Designing a minibinder against Zymobacter palmae DNA primase

The target is DNA primase from Zymobacter palmae, possibly just one domain of it.

Target sequence: MGSIVGCALLAGCASTSPHVISHSIEVSPGINVVRTAQGNVVDSITMRRDATRVNDLALRDCLLSNVVPANREPATDIVQPEASVWQRPGEVDVNGQTVHYRLSLQRLKDQNYYLFDQLGQPHRDAQGQEMWTPVPAWDHQQPKALHSALVEKTNAIQSCLVNAEQQQRSATSGRDARMRSS

The site is a surface of beta strands and adjoining loops. Target Leu108, Tyr113 and Leu115 offer nonpolar surface, amid polar and charged residues such as Asn32, Asp43, Arg48, Glu82, Arg102 and Asp117.

Starting binder, 92 residues: NEEKEKRIAILRAMRKGLYKFVPKDNPKYESFASRIQNLLDKLKDDDDDDDDDEIEEMFDLFLFDFMVKLRQIAPKDPRRVRRFLRDLERLL

Predicted structure:
Amino acid sequence: MGSIVGCALLAGCASTSPHVISHSIEVSPGINVVRTAQGNVVDSITMRRDATRVNDLALRDCLLSNVVPANREPATDIVQPEASVWQRPGEVDVNGQTVHYRLSLQRLKDQNYYLFDQLGQPHRDAQGQEMWTPVPAWDHQQPKALHSALVEKTNAIQSCLVNAEQQQRSATSGRDARMRSS
Amino acid sequence: NEEKEKRIAILRAMRKGLYKFVPKDNPKYESFASRIQNLLDKLKDDDDDDDDDEIEEMFDLFLFDFMVKLRQIAPKDPRRVRRFLRDLERLL
């Protein structure tokens, strides 16, 4: 008897909301949900785009320009855990809420793969202490808005990489044209 | 057909790595196990030929998610995890 049974009943009522996964999230490839003590949360969002042939400096520049960590100096956070994998923390605003992420980018075969993980919503509690809130998979609007914001981020990085690739091709064509005309 | 068999081999290797490297009480274990089995079922079902592009995308995105996260989950065995991930990449 006692409070443990009452807590279980209350947890049962609470689990109707936190254990639900929004349909739009369930059917989205690349959205990974995990069950936690706080319910189902969005663990990561993954996307792919056509490969780009750019050197490491151009890739680094595109990440620096398009992935800006809040409250951090810009130059310190590009990490390569493998030669082909580039990582950088960043933030996006989603309906007025800041959402932190870590981007992992890998060029693999004919694709650029973008993974956004370590997702969370920093905020301050009533005592002013910084807190971390996961992204709930049961809320329809927040995960959808986050996904859209990360698609926009992916497209911005990808456009940067495509532009860098085009500049490299134009430079090569200019050299080839001068050699032939000589 | 050759790509299908390769993906099945990779998924089976991922299942072995999941069992070997990921603690059973880690929240990601259940999610990875379920996603591996779901993709194995879809790839073995020849009646779903119309969904080949969708299944390919699901596989590609999951594989990348798995590789990045496995490195984080298994800090005890970083060299063994790194070797395992390289072996997975070689199967691609």

The binder lays its third helix across the strands, with further contacts from helices 2 and 4 and its C-terminus. All structures and outcomes here are computed, and none has been checked by experiment. Each design is compared with the parent sequence, meaning the best design so far.

1. What happens when the binder takes the replacements E57Q, F64V and R86K together? Result: the design ranks worse. Binder Phe64 rests against target Ser104, Gln106, Tyr113, Tyr114 and Leu115, whereas valine reaches only Gln106 and Tyr113. Gln57 still lies against target Arg48, and Lys86 gives up a marginal contact with target Glu82. Losing the broad aromatic ring is the likeliest cost, though it is not tested alone.

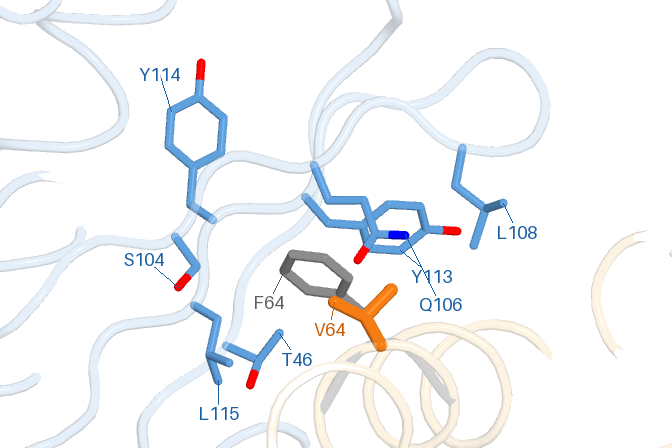
F64V, with the old side chain in gray, the new one in orange and target residues, including Gln106, Tyr113 and Leu115, in blue. Throughout, dashed lines are the polar contacts of just the one model drawn; the text counts only contacts that most of the models share.

2. How does R71K, an exchange of one positive side chain for another in helix 3, fare? Result: it is predicted to weaken binding. Lysine keeps the salt bridge to target Glu82 but not arginine's close fit against it. Elsewhere some contacts form, while binder Phe64 leaves target Ser104 and binder Leu92 leaves target Leu108. Charge alone seems insufficient here, and arginine's flat guanidinium group may supply useful surface.

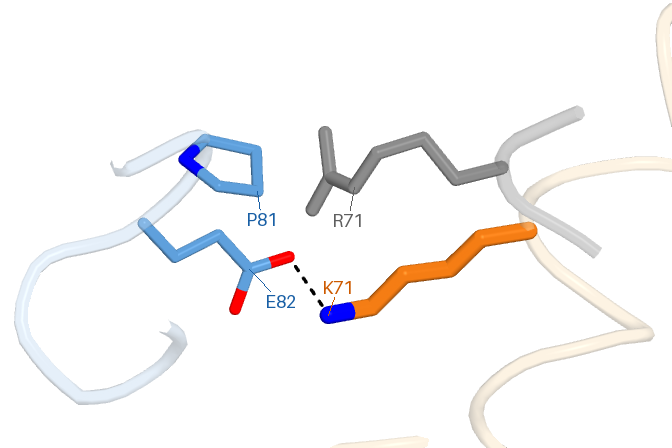
R71K beside target Pro81 and Glu82.

3. What comes of making two charged residues hydrophobic, with K69I and E89L? Result: a large predicted loss. In the parent sequence, Lys69 forms a salt bridge with target Asp43, hydrogen bonds to Ser44 and leans on Asp117, while binder Glu89 only grazes target Gln106. The variant cannot be placed reliably, so its contacts are unknown. Isoleucine plausibly suits that acidic patch poorly, but either replacement could contribute.

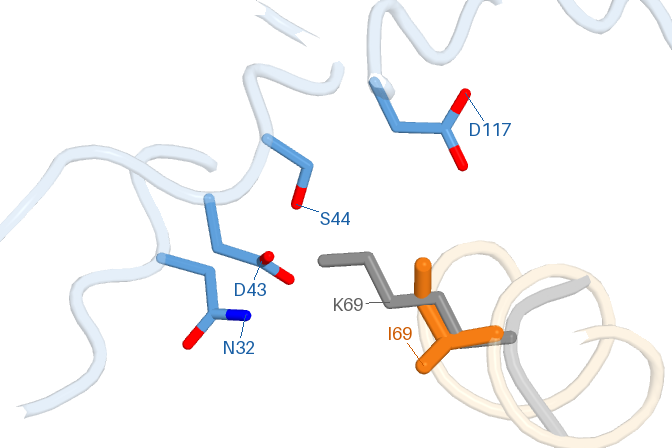
K69I laid onto the parent's pose, near target Asp43, Ser44 and Asp117.

4. How does the interface respond to K6F, R35D and D65K? Result: this design ranks far worse. Binder Lys6 originally sits near the like charge of target Lys109. Binder Arg35 hydrogen bonds to target Asn32, and binder Asp65 bonds to target Ser44 while touching Leu115. No dependable bound arrangement emerges for the variant. The two charge reversals may disrupt those polar contacts, but their effects cannot be separated.

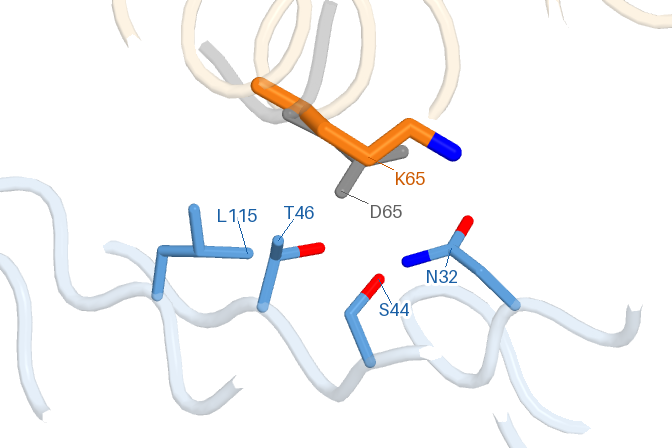
D65K among target Asn32, Ser44, Thr46 and Leu115.

5. What does S31I do on its own in helix 2? Result: it makes a far poorer predicted binder. Serine hydrogen bonds to the backbone of target Val33; isoleucine cannot, and settles against Val34 instead. An exposed backbone group on a strand generally needs a polar partner, and the new hydrophobic contact apparently does not repay the lost bond.

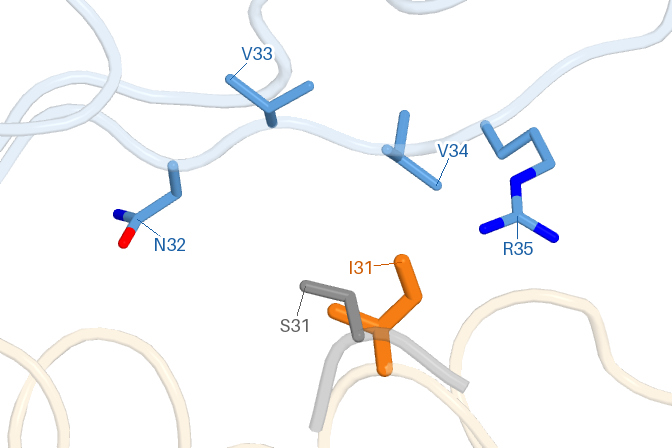
S31I alongside target Asn32, Val33, Val34 and Arg35.

6. Where does the pair K28Y and D60E rank? Result: worse than the parent sequence. Binder position 28 trades its salt bridge with target Asp43 for a hydrogen bond and close contact with Asp43 and Val34. Binder Glu60 repeats aspartate's interactions with target Arg48 and Tyr113. Nearby, binder Lys69 loses its bond to target Ser44 but gains a salt bridge to Asp117. These mixed changes give no clear explanation.

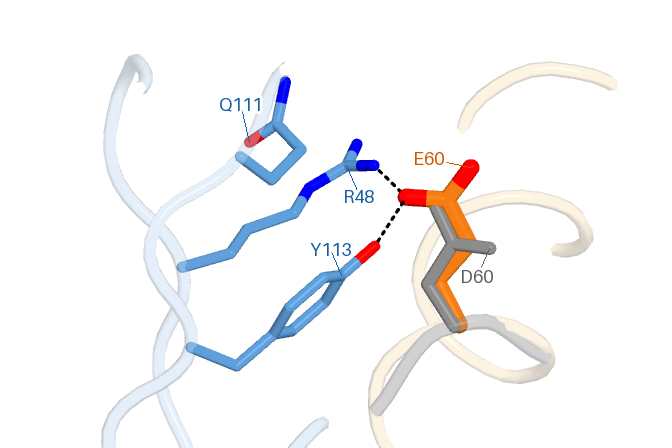
D60E with target Arg48, Gln111 and Tyr113.

7. What is the effect of P27E in helix 2? Result: it is predicted to be neutral, and the parent sequence stays. Proline only brushes target Val34 and Arg35, and glutamate does much the same, also skimming Thr36. The position seems too peripheral for this replacement to matter.

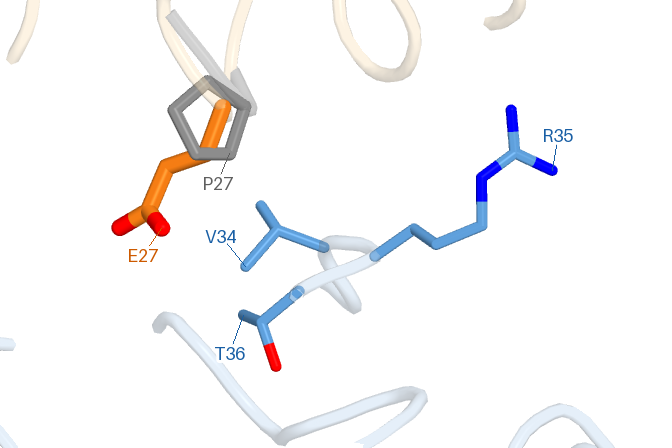
P27E near target Val34, Arg35 and Thr36.

8. What if helix 3 receives E57W, D60F and F64L? Result: the combination is predicted to be deleterious. Trp57 stays against target Arg48. Phe60 meets target Leu108 and Tyr113 but forfeits aspartate's salt bridge to Arg48 and hydrogen bond to Tyr113. Leu64 gains target Val85 while losing Ser104 and Tyr114. The whole binder also shifts, suggesting that the reshaped helix no longer fits its original seat.

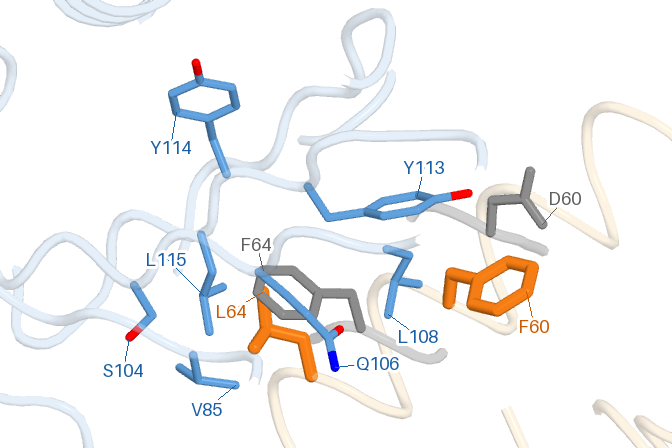
F64L and D60F with target residues including Val85, Leu108, Tyr113 and Leu115.

9. What follows from shortening an acidic side chain with E57D? Result: a predicted loss. Glutamate lies along target Arg48, and aspartate keeps that contact and even adds a salt bridge. The contacts do not explain the outcome, a reminder that an added ion pair need not improve a design.

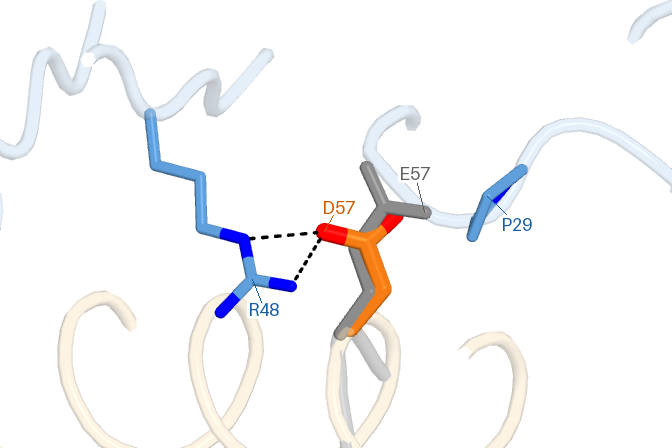
E57D next to target Pro29 and Arg48.

10. How do S31N and D60S perform together? Result: the design ranks better and becomes the parent sequence. Asn31 keeps the hydrogen bond to the backbone of target Val33, adds one to Asn32 and touches Val34. Ser60 hydrogen bonds to target Arg48 and remains against Tyr113, while binder Glu56 takes over the salt bridge to Arg48. Asparagine seems to combine what serine and isoleucine each offer at position 31, although the gain belongs to the pair.

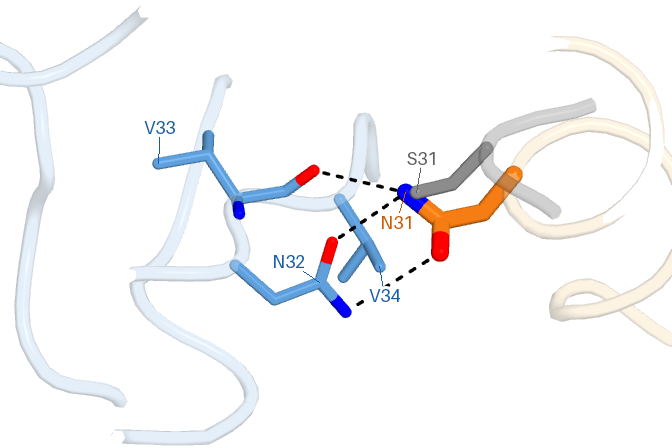
S31N alongside target Asn32, Val33 and Val34.

11. On this new parent sequence, what does E57Y do? Result: it is predicted to strengthen binding, and is carried forward. Tyrosine preserves the contact with target Arg48 and extends to Pro29 in a target loop. Aromatic rings sit well against both proline and arginine, so the wider contact is a reasonable explanation. The tryptophan in design 8 shows no such contact with Pro29, and comes with other replacements.

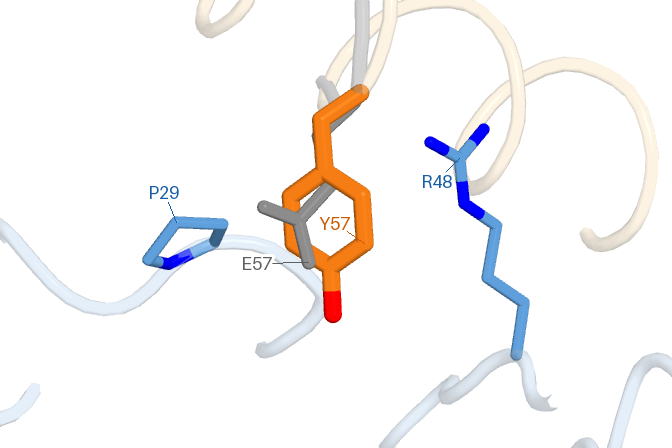
E57Y next to target Pro29 and Arg48.

12. What about a long, charged side chain in helix 2, through S34R? Result: the design ranks about the same, and the replacement is not kept. Serine has no consistent partner on the target, and arginine only grazes target Val33. Binder Met58 gains contact with target Pro29, without evident benefit.

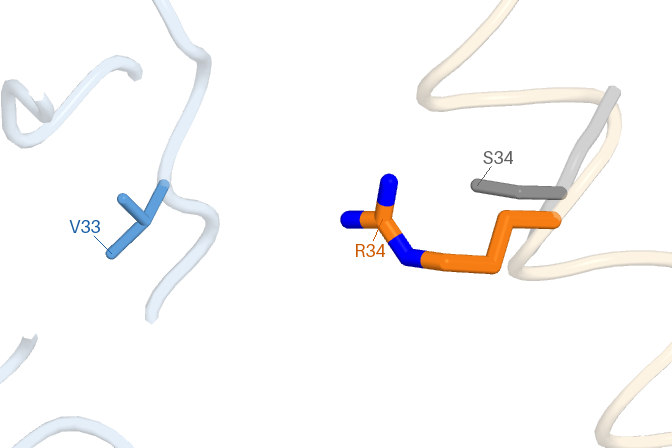
S34R near target Val33.

13. How does the binder fare with D65T and Q72K? Result: it is a far poorer predicted binder. Thr65 hydrogen bonds to target Thr46, giving up aspartate's contacts with Ser44 and Leu115. Binder Gln72 bonds to target Arg102 in the current parent sequence, whereas lysine finds no lasting partner, perhaps because the positive charges repel. Binder Asn31 also loses its bond to target Asn32, so the cost may be spread across the interface.

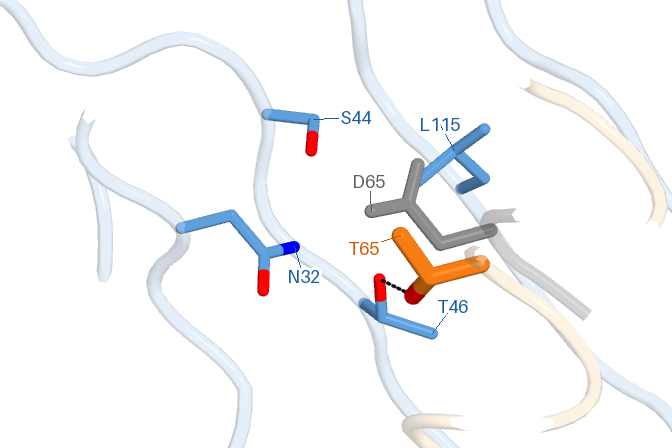
D65T among target Asn32, Ser44, Thr46 and Leu115.

14. What does D65S do alone? Result: it ranks worse. Serine loses the hydrogen bond to target Ser44 and scarcely reaches Thr46 and Leu115. Binder Phe64 and Val68 both part from target Ser104, and binder Lys69 switches its salt bridge from target Asp43 to Asp117. Serine may simply be too small to engage this part of the surface.

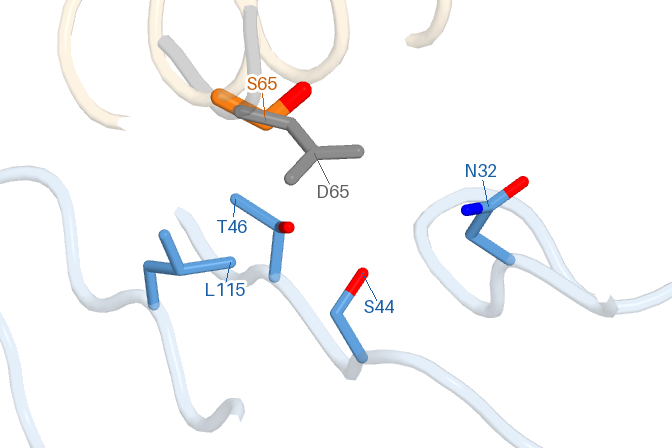
D65S with target Asn32, Ser44, Thr46 and Leu115.

15. What is the joint effect of E56L, V68A and L92R? Result: they are predicted to weaken binding greatly. In the parent sequence, Glu56 pairs with target Arg48, Val68 covers target Ser104 and Leu115, and Leu92 rests on target Leu108 while its backbone bonds to Lys109. The variant has no trustworthy placement. Removing a salt bridge and altering two hydrophobic side chains could each hurt, and none can be singled out.

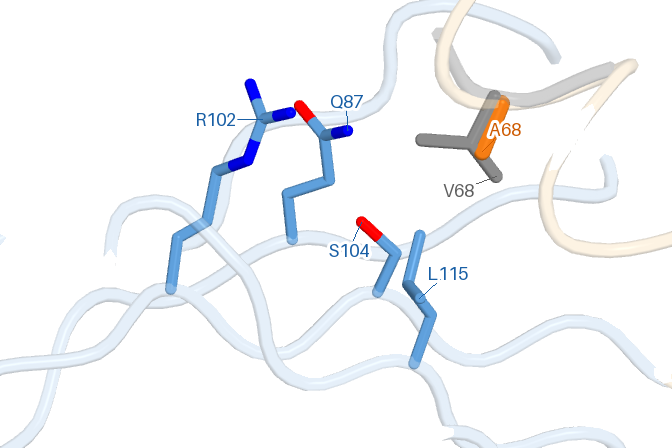
V68A laid onto the parent's pose, near target Arg102, Ser104 and Leu115.

16. What happens when K28Q, D65R and Q72D redistribute the binder's charges? Result: a predicted gain, and all three are kept. Gln28 hydrogen bonds to target Asp43 in place of a salt bridge. Arg65 leaves target Ser44 but keeps Leu115 and bonds to Asn32, which binder Arg35 releases. Asp72 turns a hydrogen bond with target Arg102 into a salt bridge. It also sits near the like charge of target Asp117, which binder Lys69 may offset by moving its salt bridge there from Asp43. The benefit plausibly comes from this rearranged network, and no replacement is isolated.

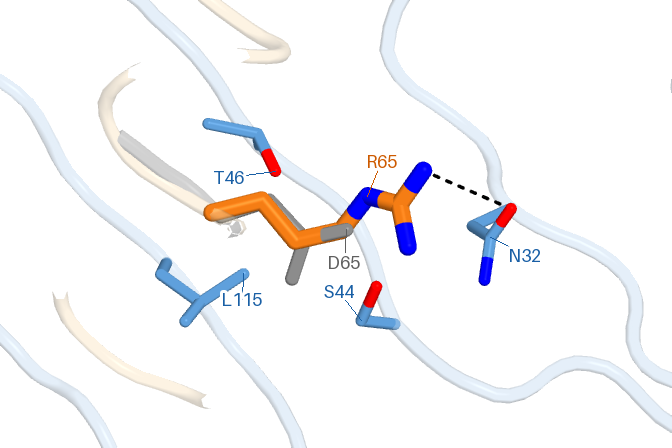
D65R amid target Asn32, Ser44, Thr46 and Leu115.

Design 16 is the best overall, carrying K28Q, S31N, E57Y, D60S, D65R and Q72D. It ranks far better than the starting binder, and its interface is predicted with confidence.

Final sequence: NEEKEKRIAILRAMRKGLYKFVPKDNPQYENFASRIQNLLDKLKDDDDDDDDDEIEYMFSLFLFRFMVKLRDIAPKDPRRVRRFLRDLERLL

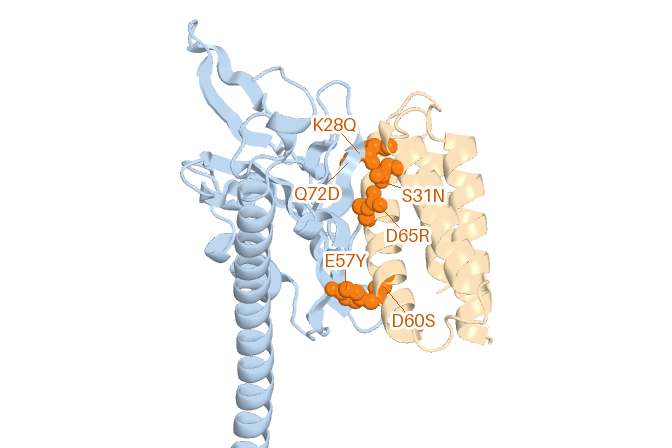
The final complex, with the target in pale blue, the binder in pale orange and side chains that differ from the start as orange spheres.

So what does this target want from a binder? The predictions favor a hydrophobic face on helix 3, with Leu61, Phe64 and Val68 covering the strands around target Tyr113 and Leu115, and Leu92 at the binder's end meeting target Leu108. Single replacements support tyrosine at binder position 57, spanning target Pro29 and Arg48, and arginine at 71, against target Glu82. At binder position 31 the predictions favor a polar side chain, such as asparagine, that can bond to the backbone of target Val33.

Other preferences are seen only in combination: binder Glu56 and Ser60 around target Arg48, a long Arg65 reaching target Asn32 and Leu115, Gln28 facing target Asp43, and binder Lys69 and Asp72 paired with target Asp117 and Arg102, respectively.

The predictions argue against isoleucine at binder position 31, aspartate at 57, serine at 65 and lysine at 71. Less directly, they discourage smaller side chains at 64 and 68 and a hydrophobic one at 69. The replacements tried at 27 and 34, on the fringe of the interface, make little difference.